# Mutating a minibinder against a PPOX class oxidoreductase

The target is a TIGR03618 family F420-dependent PPOX class oxidoreductase from Actinomycetota.

Target sequence: MSWERIKAMASEPNFAVLSTLMPDGRPQSQLMWIDAEESCLVVNTEVHRRKYRNVVADPRVTVTVFDRTDPYRYVEGRGEVVEIIHGDRARAHIDELSEKYRGKPYDAEIKSTRVMLRIRLDRIVPGNTD

Starting binder: DDDPNLGAFFAELERMLRRLHTAEEARAVLADEERKAEVVRRYGEEALAFLELSLYTLIEDLEERARR

The predicted pose of the binder on its target:
Amino acid sequence: MSWERIKAMASEPNFAVLSTLMPDGRPQSQLMWIDAEESCLVVNTEVHRRKYRNVVADPRVTVTVFDRTDPYRYVEGRGEVVEIIHGDRARAHIDELSEKYRGKPYDAEIKSTRVMLRIRLDRIVPGNTD
Amino acid sequence: DDDPNLGAFFAELERMLRRLHTAEEARAVLADEERKAEVVRRYGEEALAFLELSLYTLIEDLEERARR
Repeated sequence: MSWERIKAMASEPNFAVLSTLMPDGRPQSQLMWIDAEESCLVVNTEVHRRKYRNVVADPRVTVTVFDRTDPYRYVEGRGEVVEIIHGDRARAHIDELSEKYRGKPYDAEIKSTRVMLRIRLDRIVPGNTD
Repeated sequence: DDDPNLGAFFAELERMLRRLHTAEEARAVLADEERKAEVVRRYGEEALAFLELSLYTLIEDLEERARR
């Protein structure tokens, strides 16, 4: 039930905040485009980014997905990055996200390899979803 | 460290939105491709998409207020 709620929110063009762990254990938070598959949340990033290096070192993450028109409607999920996907699928995925959020293929400079991060949640914290 | 500074982006966004007093001014920002390219360079495409949503929301609010 909570999974179905956060999956539905991530399937819409709602924004997410991804929190990852720095080498010293302090959190770093970043604004992310997001989508969902049957059993995981999916984000896309580049391998030179701090968030990528953070999850390679320690896969624990928190994802908060919030309604783009009502900031009091959000759901927090806690879990781990369980798969990192490279190659053509990951390159296609950033275009899919760009279409979802901006209505066109991704047209910004790509500075390093794009990757998908599959995130399995082991705890979903109910927020205000009314 | 090559992630954008999320706090800096939101602070800049708040300052920008506070200075926009008419729908025409907000639309001028939406049409400013050079500024949008700068946002992508500094903060990424996610930030640009967030800025665009914020401007559309502001435009709707400003147009509603102008009709009162």

All structures and binding effects here are computed and would need experiments to confirm them.

## Trial 1: Glu45 to Lys, Leu53 to Val

In the binder's fourth helix, Glu45 lies against the target's Trp33, Tyr106 and Ala108 and forms a salt bridge with Arg102, while Leu53 touches target Arg68. The variant ranks lower than the starting design. Lys45 pairs with target Asp107 but puts a positive charge beside Arg102, probably a poor trade, although Val53 adds contact with target Phe15.

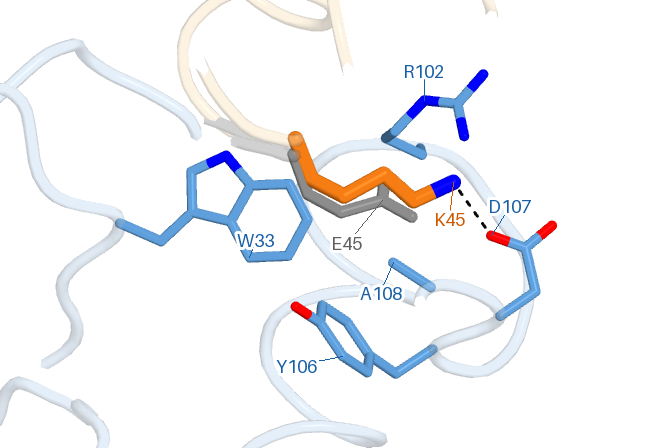
Glu45 to Lys (old side chain gray, new orange) near target Trp33, Arg102 and Asp107 (blue). These views use one predicted model apiece and draw its polar contacts as dashes; the text counts only contacts that most of the models share.

## Trial 2: Asp2 to Ser, Asp3 to Val, Glu46 to Tyr

In the binder's opening loop, Asp2 touches target His48, and Asp3 bonds with Gln28, Arg50 and Lys51. Glu46, in helix four, covers target Leu31, Met32 and Trp33. This combination ranks far worse, with no reliable binding mode. Stripping two acids from beside a basic patch may be responsible.

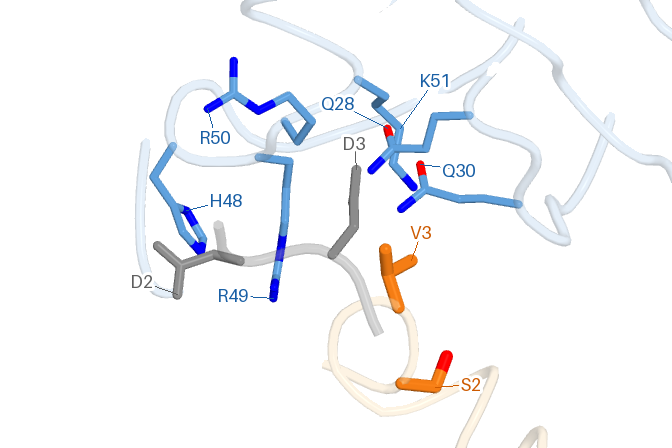
Asp3 to Val and Asp2 to Ser, with target Gln28, His48, Arg50 and Lys51.

## Trial 3: Ala47 to Glu, Leu53 to Tyr

Both sit in helix four, where Ala47 grazes target Leu31 and Leu53 meets Arg68. The pair is predicted to be helpful and becomes the incumbent. Glu47 rests against Leu31, Tyr53 keeps the Arg68 contact, and binder Asp3 gains a salt bridge to target Arg49. The longer side chains may fill the interface better, though neither is tested alone.

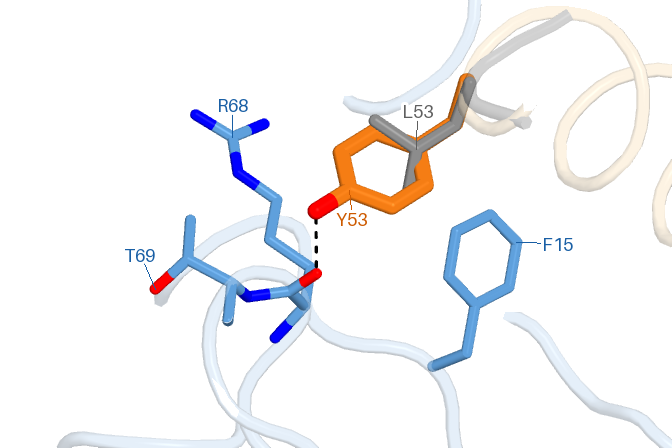
Leu53 to Tyr beside target Phe15, Arg68 and Thr69.

## Trial 4: Asp3 to Glu, Glu47 to Arg, Glu52 to Asp

Binder Asp3 pairs with target Arg49 and Lys51, Glu47 touches Leu31, and Glu52, also in helix four, pairs with Arg102. The result is far inferior by the score, and its placement is uncertain. Two mutations preserve charge but change reach, which may matter for salt bridges; the charge reversal at 47 could also contribute.

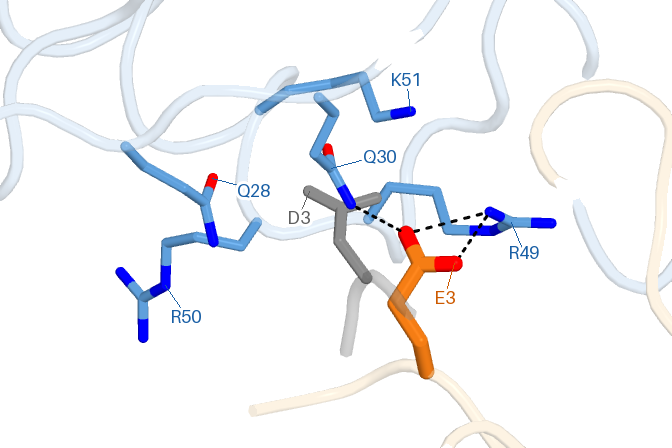
Asp3 to Glu among target Gln28, Arg49, Arg50 and Lys51.

## Trial 5: Asp3 to Ser, Glu45 to Gln

Both binder acids form salt bridges, Asp3 with target Arg49 and Lys51, and Glu45 with Arg102. Neutralizing them is expected to hurt. Ser3 only brushes the target, and binder Pro4 loses its backbone hydrogen bond to target Gln30. Gln45 hydrogen-bonds to Arg102 and Asp107, apparently too little compensation.

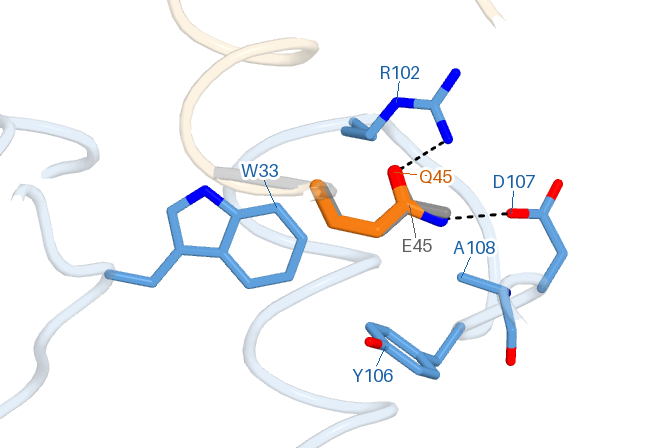
Glu45 to Gln near target Trp33, Arg102 and Asp107.

## Trial 6: Leu6 to Glu, Glu45 to Phe, Phe50 to Tyr

Leu6, in the binder's first helix, touches target Gln30, and Glu45 pairs with Arg102. Phe50, in helix four, nestles against target Phe15, Leu31 and Phe66. The variant ranks much lower and cannot be placed with confidence. Losing a salt bridge while adding a hydroxyl to an oily patch could explain it.

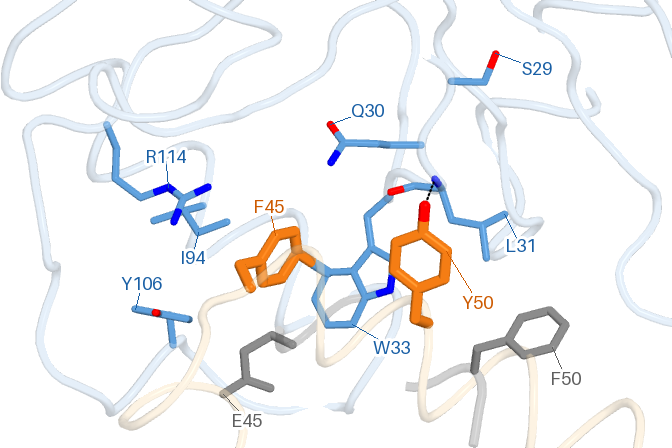
Glu45 to Phe and Phe50 to Tyr, with target Leu31, Trp33 and Tyr106.

## Trial 7: Pro4 to Tyr, Leu6 to His

Both binder residues meet target Gln30, Pro4 from the opening loop through a backbone hydrogen bond, and Leu6 by direct contact. Replacing them is predicted to be very harmful, leaving no dependable arrangement. Proline's rigidity may help hold neighboring Asp3 in position.

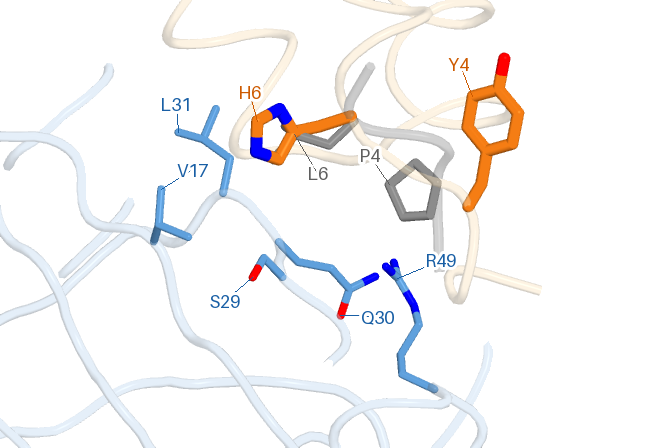
Leu6 to His and Pro4 to Tyr near target Gln30, Leu31 and Arg49.

## Trial 8: Asp3 to Glu, Pro4 to Ile, Glu45 to Tyr

Binder Asp3 and Pro4 tie the loop to target Gln28, Gln30 and the basic patch, while Glu45 pairs with Arg102. This set ranks far below the incumbent. Glu3 and Ile4 merely skim the target. Tyr45 makes broad contact and hydrogen-bonds to target Asp107, but that seems not to offset the lost salt bridges.

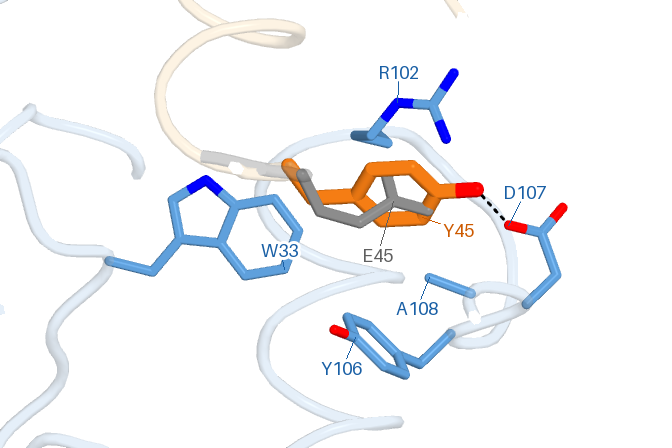
Glu45 to Tyr among target Trp33, Arg102, Tyr106 and Asp107.

## Trial 9: Asp2 to Glu, Val40 to Ser, Tyr53 to Met

In the incumbent, Asp2 pairs with target Arg53, Val40 in helix three grazes Ala108, and Tyr53 touches Arg68. The variant ranks better and takes over as incumbent. Glu2 trades the salt bridge for a backbone hydrogen bond to target Arg49, and Ser40 stays peripheral. Flexible, nonpolar Met53 reaches both Phe15 and Arg68, a plausible benefit that this trial cannot isolate.

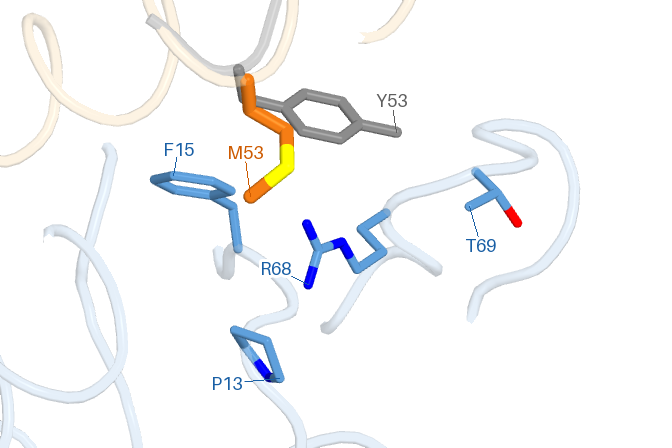
Tyr53 to Met beside target Phe15 and Arg68.

## Trial 10: Leu6 to Tyr, Glu45 to Gln

Binder Leu6 rests on target Gln30, and Glu45 still pairs with Arg102. By the score, the new design is inferior. Tyr6 adds contact with target Leu31, but Gln45 offers Arg102 only a neutral hydrogen bond. As in trial 5, the missing charge is a likely cost.

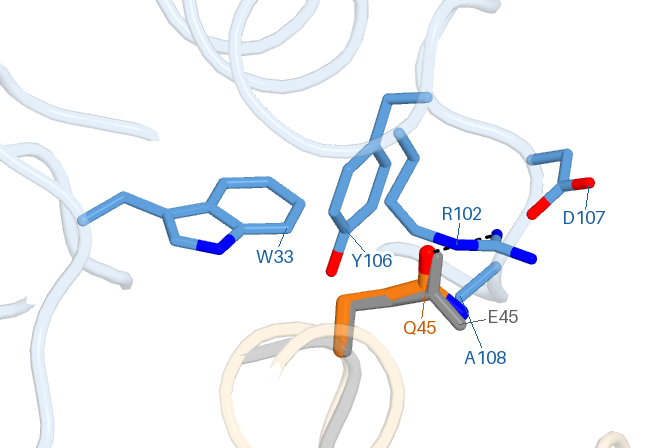
Glu45 to Gln with target Arg102, Tyr106 and Asp107.

## Trial 11: Glu47 to Asp, Ala49 to Ile, Phe50 to Trp

Along helix four, Glu47 touches target Leu31, Ala49 fits against Phe15, Trp33 and Arg102, and Phe50 meets Phe15 and Leu31. These mutations are expected to hurt badly. The binder shifts: Asp47 loses steady contact, Ile49 leaves Arg102 for Leu31 and Met32, and Trp50 leaves Phe15. Binder Asp3 also loses hydrogen bonds. Extra bulk probably unseats the helix.

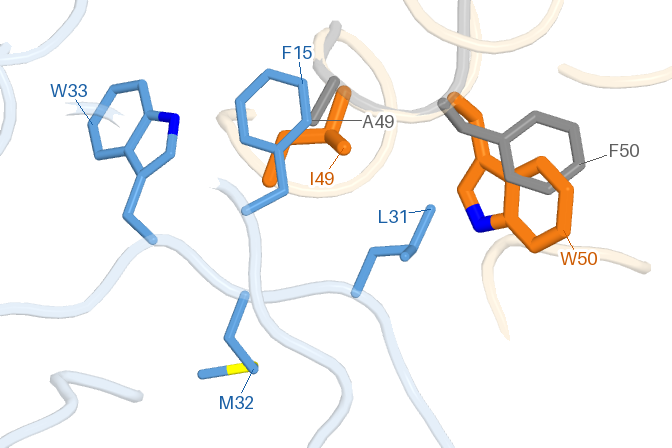
Ala49 to Ile and Phe50 to Trp near target Phe15, Leu31 and Trp33, with the old binder laid onto the new pose.

## Trial 12: Leu6 to Asp, Met53 to Ala

Binder Leu6 contacts target Gln30, while Met53 spans Phe15 and Arg68. The pair ranks far worse. Asp6 makes no lasting contact, Ala53 hardly reaches its partners, and binder Asp3 loses its hydrogen bonds to the target backbone. Lost nonpolar contact at both ends of the interface is the likely cause.

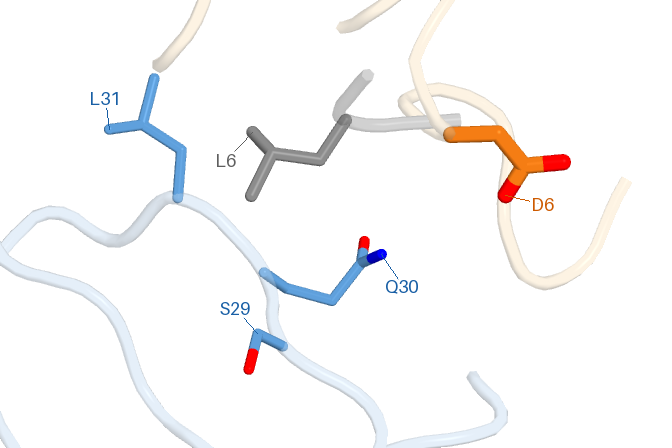
Leu6 to Asp near target Ser29, Gln30 and Leu31.

## Trial 13: Asp1 to Ala, Glu52 to Lys

Asp1, at the binder's tip, brushes target His48, and Glu52 pairs with Arg102. The change is predicted to be harmful. Ala1 keeps the same faint contact, whereas Lys52 has no stable partner. That points to the broken salt bridge, since lysine and arginine repel.

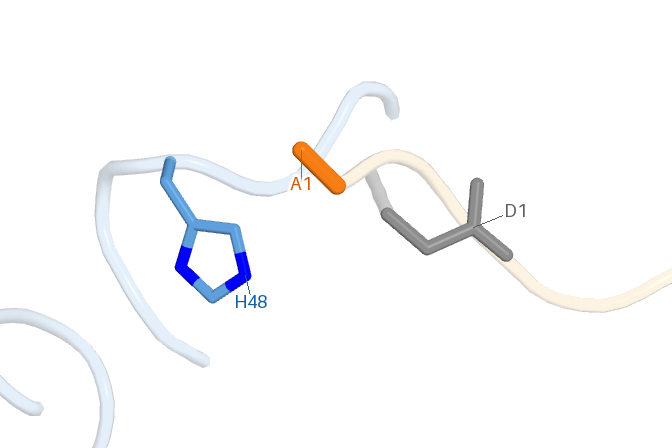
Asp1 to Ala beside target His48.

## Trial 14: Asp1 to Leu, Asp3 to Ala, Glu46 to Tyr

Binder Asp1 is marginal, Asp3 bonds with target Gln28, Arg50 and Lys51, and Glu46 lies across Leu31, Met32 and Trp33. The trio ranks much lower, with no convincing docked structure. Like trial 2, it removes Asp3 and introduces Tyr46, so either lost bonds or crowding could be responsible.

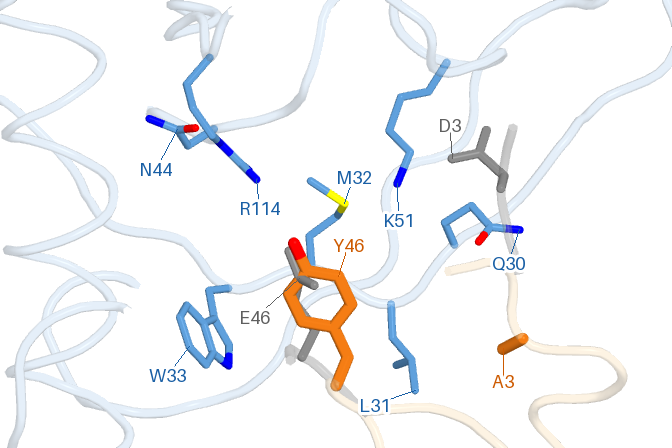
Glu46 to Tyr and Asp3 to Ala, with target Gln30, Leu31, Trp33 and Lys51.

## Trial 15: Glu46 to Asn, Phe50 to Leu, Glu52 to Ala

On helix four, Glu46 covers target Leu31 through Trp33, Phe50 touches Phe15 and Leu31, and Glu52 pairs with Arg102. The variant is markedly inferior by the score, and its position is unresolved. All three side chains shrink, presumably sacrificing both surface contact and a salt bridge.

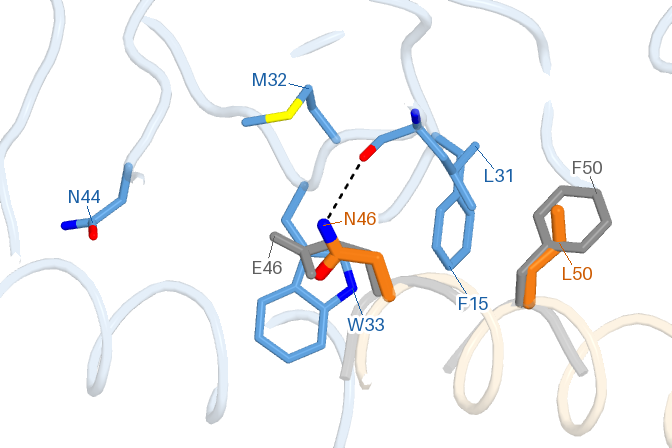
Glu46 to Asn and Phe50 to Leu near target Phe15, Leu31 and Trp33.

## Trial 16: Pro4 to Tyr, Ala49 to Trp, Phe50 to Gln

Binder Pro4 bonds to target Gln30, while Ala49 and Phe50 share contact with Phe15. This design ranks far worse, and no trustworthy complex emerges. Tryptophan may not fit in alanine's space, and polar glutamine seems ill suited to a hydrophobic surface.

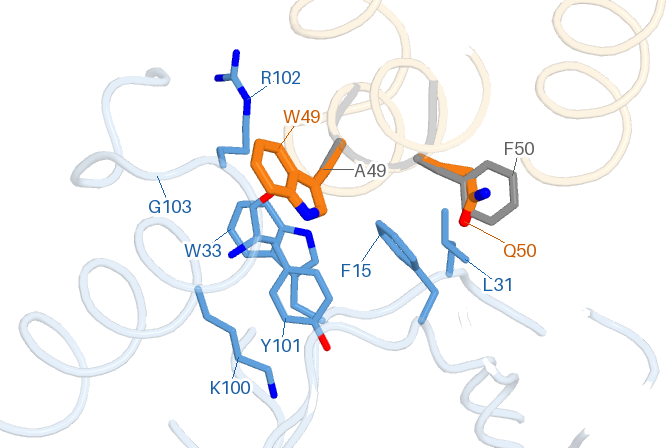
Ala49 to Trp and Phe50 to Gln near target Phe15, Trp33 and Arg102, with the variant laid onto the earlier design's pose.

## The final design

The best design comes from trial 9 and carries Asp2 to Glu, Val40 to Ser, Ala47 to Glu and Leu53 to Met. It ranks far better than the start, with a confidently predicted interface.

Final binder: DEDPNLGAFFAELERMLRRLHTAEEARAVLADEERKAEVSRRYGEEELAFLEMSLYTLIEDLEERARR

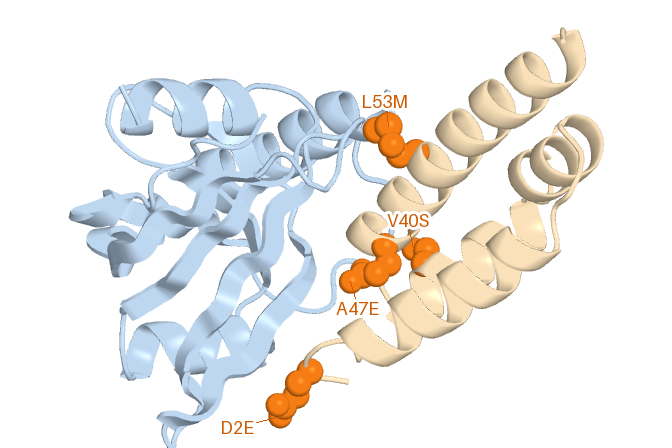
The final complex, with the target pale blue, the binder pale orange and the mutated side chains as orange spheres.

## What this target wants

The predictions favor acids facing the target's basic residues: binder Asp3 at Arg49, Arg50 and Lys51, and Glu45 and Glu52 at Arg102. Pro4 and Leu6 appear to steady the loop against target Gln30.

Over the target's Phe15, Leu31 and Trp33, they favor a small binder Ala49 and an aromatic Phe50, flanked by the long side chains of Glu46 and Glu47. Position 53 seems to want a sizable residue, such as methionine, against target Arg68.

They disfavor neutralizing or reversing the paired acids, lengthening Asp3, adding bulk at 49 and shrinking 53. Because every trial combines mutations, each of these preferences remains an inference.